# Fitting an antibody to a helical face of an XRE regulator

How can antibody loops grip a surface where oily side chains lie among charges and exposed backbone? That is the problem posed by this site on a DNA-binding XRE family transcriptional regulator from Paenibacillaceae. Covering nonpolar groups pays, but burying a polar group without a partner costs energy.

Target sequence: MSGQTVKAIRLWLGMSQREMAGRLGVTDSYLCQIEAGRPVSDAIRIKIAQTFDVTAEMLEAIRRAKLADQLLV

Starting antibody Fv: VH: QVQLVQSGSEVKKPGASVKVSCKASGYDIEYYGLSWVRQAPGQGLEWMGWILELLEATKYGNNLQGRVTVTTDTSTATAYMEVRSLTSDDTAVYYCARGGPAGIQGGLEVWGQGTLVTVSS VL: DVVMTQSPLSLPVTLGQPASISCRSSQSLLNGDGNNLLNWFQQRPGQSPRRLIYKASNRASGVPDRFSGSGSGTTFTLKISRVEAEDVGIYYCMQSLQLPFTFGQGTKVEIK

Predicted structure:
């Protein structure tokens, strides 16, 4: 799981790093490190899935963004 | 539209393994959590495990961790569940069921038709 | 793990009359966004389960309006306003607040 996926979820939820870190029970610094490439622990992956209610509309926007990144040089 | 189609019934001997497939159509399996739930004859529902490929996350039921592995193959849109070291207590109908996008809060929205696994000598 | 307890476990009903099934959780199912993450499923004889209710009170697509869900925190109810013959089967509650998902024991509804 990449920090880009975590960042995409956060941005679609309209959250700052501090807000998301608070919801996950982690430090702002830890979330910043995750988005910069630090490995995401299994516990945090489960916490993300349990904590956030992602809509199908948000998911489709994330999917389109990933496809667009694949087409860039 | 959204469908989950499972592999056919299986008969196994104690000590063997079984691998059940769940072919997804009408959505991208990478972005939705998928659970496996079993039901022994005449019994209730028991959640076995879950996978969400987007987060590279899995979770298993407490009494089954170590014998159960769930995986996905996104290129074929197919999920798999393997149960090792089978006993007669593993005789059940096994269901795959899809959750909501990117998380668990949607519960189990769409169910497969079920796969009967019979474990007998 | 969150323990889910249903009552009654067997519910003989009369066609056209209301029916009510209770589900109790060992901890609150209210999440940080104010949603109660409680689901109801129906399993007709010989079929896969299907979702009836999610987030305690929202009917799933295609579910008749005679089914309604209510409750908050630790206590939840599924009601069928007028039971029809096709409502025979087993009904399960399930919490989706956390993994592992956990089910109630099931309530068998049958016509008397």

All structures and binding effects here are model predictions, not experimental findings. Antibody residues are marked HC (heavy chain) or LC (light chain) and numbered sequentially along each chain; unmarked residues belong to the target. Each design is compared with the reference, the best design up to that point.

## 1. What does HC L55F do in CDR-H2?

Predicted binding is stronger, and this design becomes the reference. The leucine lies against M1, I48 and A49. Phenylalanine keeps these, reaches I9 and R45, and makes a backbone hydrogen bond to R45. The ring probably fills this largely nonpolar patch better, although neighboring contacts shift, including a loss between HC L54 and T5.

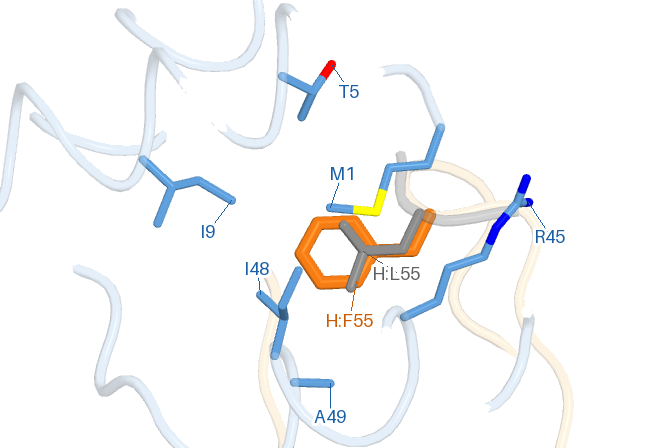
HC L55F near M1, I9, R45, I48 and A49, with the old side chain gray, the new one orange and target residues blue. Each close-up shows one of several predicted models, with close polar atoms joined by dashes; the discussion ignores those that don't recur across predictions.

## 2. How does HC L54P fare next door?

Predicted binding is about the same, so the reference stands. Leucine touches I62, whereas proline touches L59. HC Y31 gains contact with A56 and E60, but HC E30 loses its salt bridge to K66. The gains and losses seem to cancel.

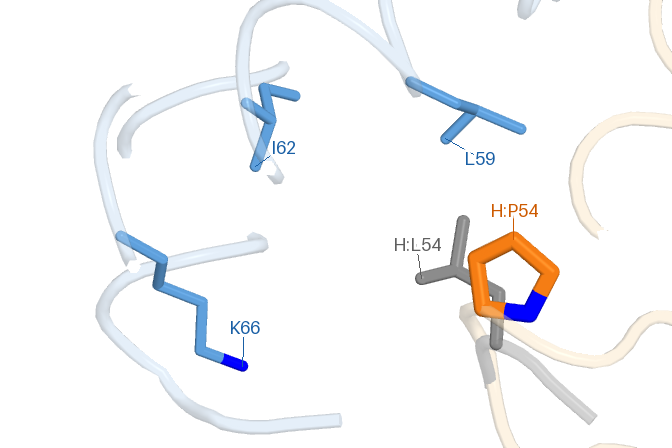
HC L54P with L59, I62 and K66.

## 3. What happens with HC Y31L in CDR-H1?

The substitution is computed to be neutral and is not kept. Like tyrosine, leucine rests on L59 and R63, and HC D28 gains a salt bridge to R63. An aromatic ring appears unnecessary here.

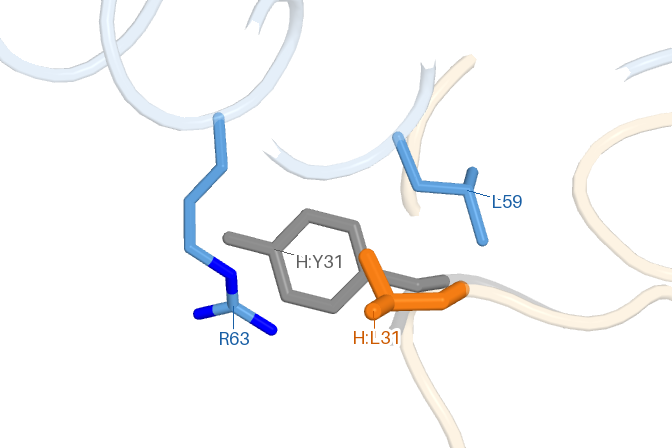
HC Y31L with L59 and R63.

## 4. And with HC Y31E?

Again, predicted binding hardly moves and the reference stays. Glutamate retains the L59 contact and forms a salt bridge with R63, while HC Y32 loses touch with L59. The ion pair may only repay the cost of taking water away from the charges.

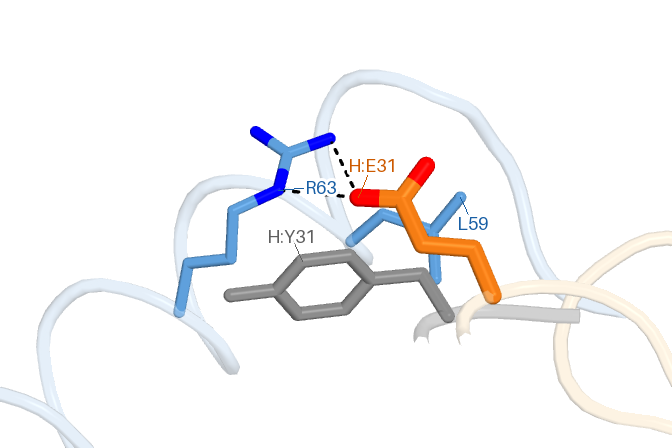
HC Y31E with L59 and R63.

## 5. What does HC G103D do in CDR-H3?

It is computed to be strongly unfavorable and is dropped. Glycine only grazes A49. Aspartate touches V54 and hydrogen-bonds to its backbone, but also brings a negative charge close to D53. Repulsion likely outweighs the new bond.

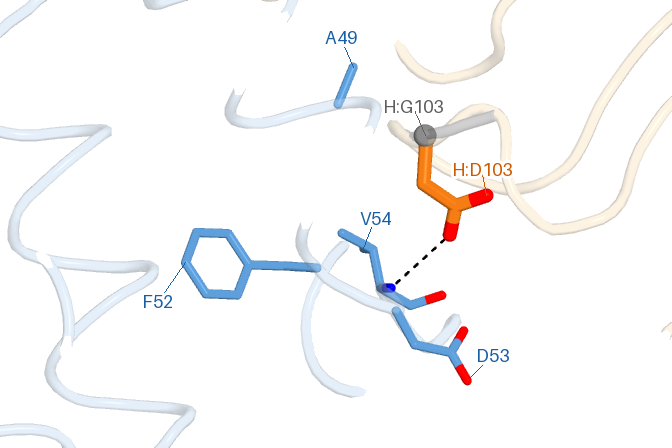
HC G103D with A49, F52, D53 and V54.

## 6. Does LC L97I make a difference in CDR-L3?

Predicted binding is essentially unchanged, and leucine stays. Both isomers merely brush Q50, so moving the branch point gives the target little to respond to.

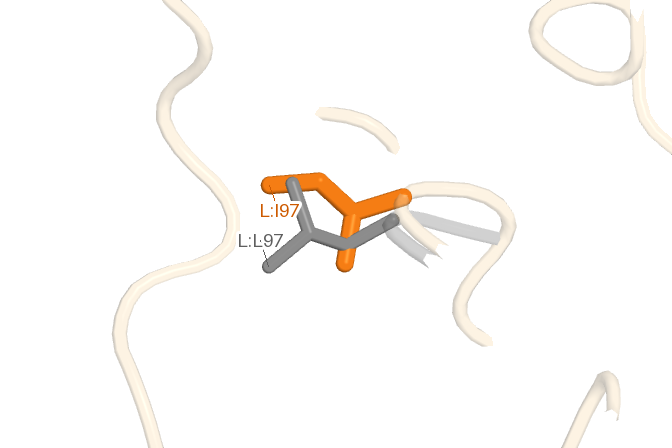
LC L97I, with no target residue close enough to be drawn.

## 7. What comes of HC A102V in CDR-H3?

The computed effect is neutral, leaving the reference in place. Alanine and valine both sit against V54, and the added methyl groups find no new partner.

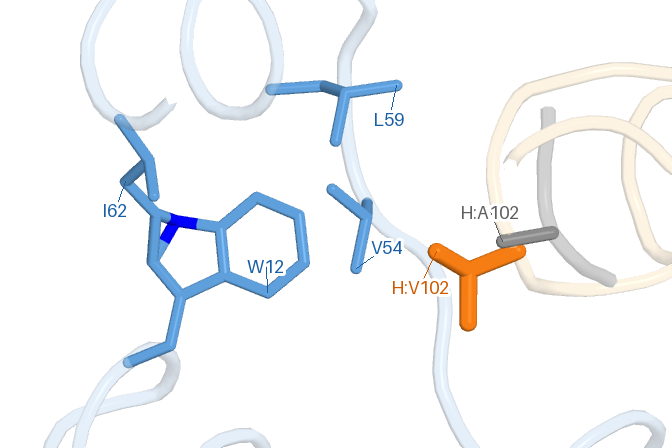
HC A102V with W12, V54, L59 and I62.

## 8. How does HC Q105D affect the same loop?

Predicted binding is much weaker, and the design is set aside. Glutamine hydrogen-bonds to the backbone of Q50 and T51 and lies against D53. The aspartate design yields no reliable binding arrangement, so its contacts are unknown. Placing another acid near D53 is a plausible cause.

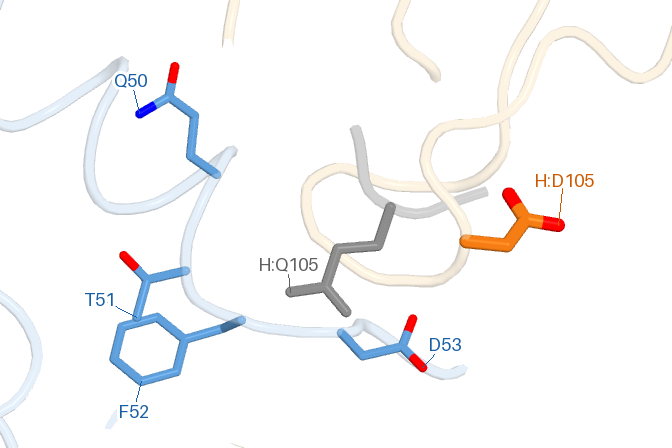
HC Q105D laid onto the reference's pose, with Q50, T51, F52 and D53.

## 9. What follows from HC F55V?

This substitution is computed to be highly unfavorable, so phenylalanine stays. Valine still meets M1 and R45 but loses I9, I48, A49 and the backbone hydrogen bond to R45. The ranking of phenylalanine over leucine over valine suggests that this patch rewards nonpolar bulk and reach.

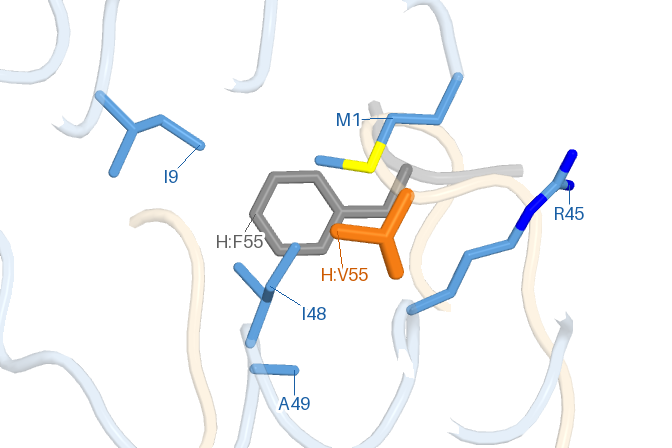
HC F55V with M1, I9, R45, I48 and A49.

## 10. How does HC L54F compare?

It is computed to be favorable and joins HC L55F in the reference. Where leucine touches I62, phenylalanine spans T5, L59, I62 and R63. HC E30 switches its salt bridge from K66 to R63, and HC Y31 gains A56 and E60. Those HC Y31 contacts also appear with the neutral HC L54P, so the ring's wider coverage is the likelier source of the gain.

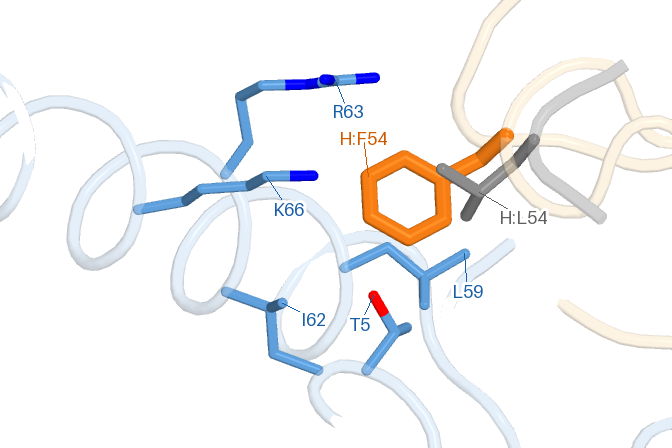
HC L54F with T5, L59, I62, R63 and K66.

## 11. What is the effect of HC Y32P in CDR-H1?

Predicted binding weakens sharply, and tyrosine is retained. Tyrosine rests on A56, while proline only skims V54 and L59. HC Y31 also loses E60, and HC F55 loses L59. Proline restricts the backbone and lacks an amide hydrogen, so it may distort the loop as well as remove packing.

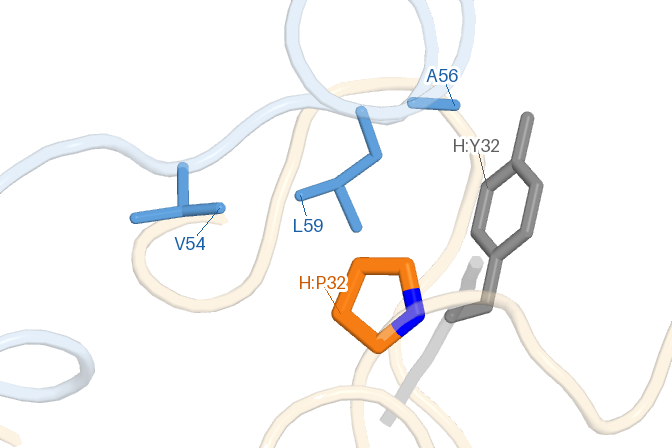
HC Y32P with V54, A56 and L59.

## 12. What does HC P101G change in CDR-H3?

Predicted binding is stronger, making this the new reference. Proline's backbone hydrogen bond with A56 disappears, and glycine makes only glancing contact with V54 and A56. Its neighbor HC A102, however, gains a backbone-to-backbone hydrogen bond with V54 and packs against V54 and L59. Glycine's flexibility probably lets the loop settle closer, offsetting losses elsewhere, such as that between HC F54 and T5.

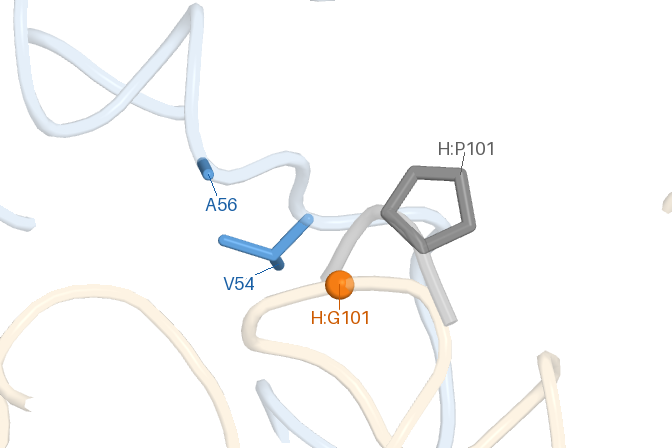
HC P101G with V54 and A56.

## 13. Where does HC Q105V lead?

Predicted binding holds about level, and the reference is unchanged. Glutamine's hydrogen bond to the T51 backbone and its packing on D53 give way to faint contacts with Q50, F52 and D53. Its hydrogen bonding thus seems dispensable, which points to charge as the trouble with HC Q105D.

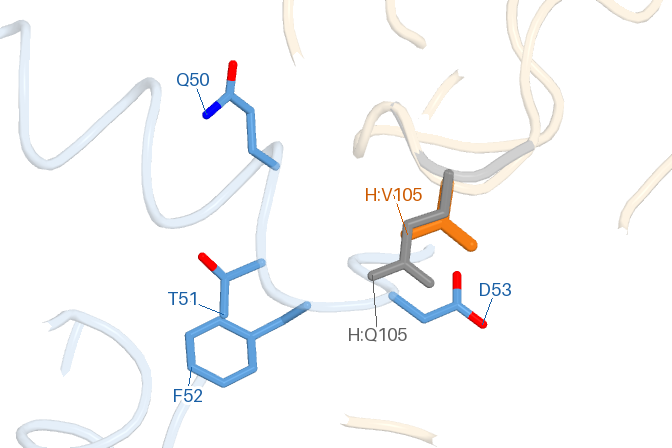
HC Q105V with Q50, T51, F52 and D53.

## 14. What about HC G103H?

It is computed to be neutral and is not adopted. Histidine preserves the backbone hydrogen bond that glycine now makes with V54, and adds packing on D53 and V54. Meanwhile, HC A102 loses L59 and HC Q105 loses D53. There is room for a side chain in this reference, which again suggests that charge, more than size, hurts HC G103D.

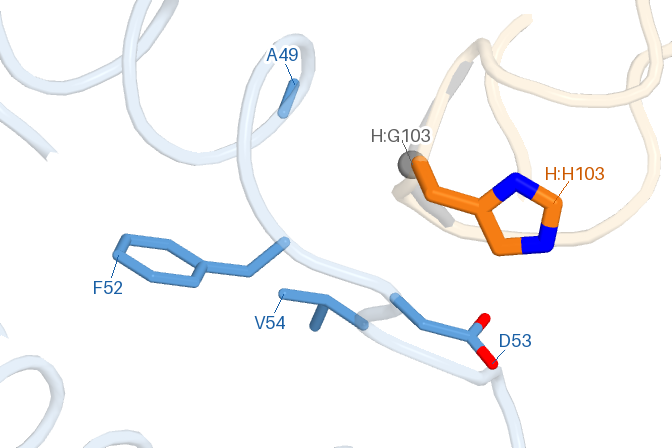
HC G103H with A49, F52, D53 and V54.

## 15. Does LC G32K matter in CDR-L1?

Predicted binding is much as before, so glycine remains. Glycine scarcely reaches R23, whereas lysine lies against it. Any benefit from packing may be offset by bringing positive charges together.

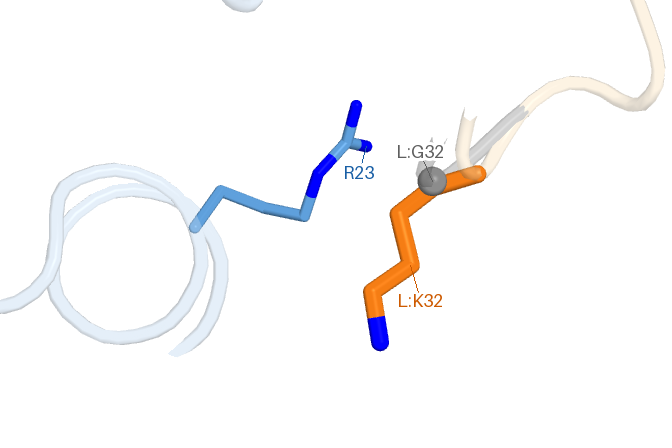
LC G32K with R23.

## What does this target want from a binder?

The best design carries HC L54F/L55F/P101G, and its predicted binding is much stronger than that of the starting antibody, with a confidently modelled interface.

Final sequence: VH: QVQLVQSGSEVKKPGASVKVSCKASGYDIEYYGLSWVRQAPGQGLEWMGWILEFFEATKYGNNLQGRVTVTTDTSTATAYMEVRSLTSDDTAVYYCARGGGAGIQGGLEVWGQGTLVTVSS VL: DVVMTQSPLSLPVTLGQPASISCRSSQSLLNGDGNNLLNWFQQRPGQSPRRLIYKASNRASGVPDRFSGSGSGTTFTLKISRVEAEDVGIYYCMQSLQLPFTFGQGTKVEIK

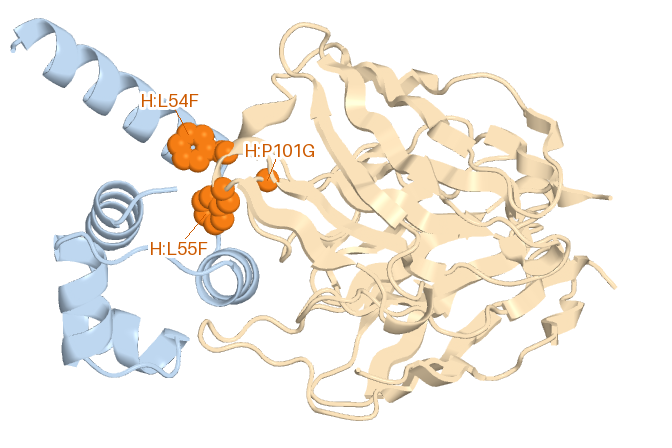
The whole final complex, with the target pale blue, the antibody pale orange and side chains that differ from the start as orange spheres.

The predictions favor large aromatic side chains in CDR-H2: HC F55 over M1, I9, R45, I48 and A49, and HC F54 against L59 and R63. They favor glycine at HC 101, with the backbone of HC A102 and HC G103 bonding to V54, and that of HC I104 to A49. Tyrosine is preferred to proline at HC 32, beside A56.

Salt bridges join HC E30 to R63, HC E56 to R45 and LC D33 to R23, though no substitution tests them directly. HC 31, HC 102, LC 32 and LC 97 accept the alternatives tried without predicted gain, as do HC 103 with histidine and HC 105 with valine. The predictions argue against a small side chain at HC 55, proline at HC 32, and aspartate at HC 103 or HC 105, near the target's D53.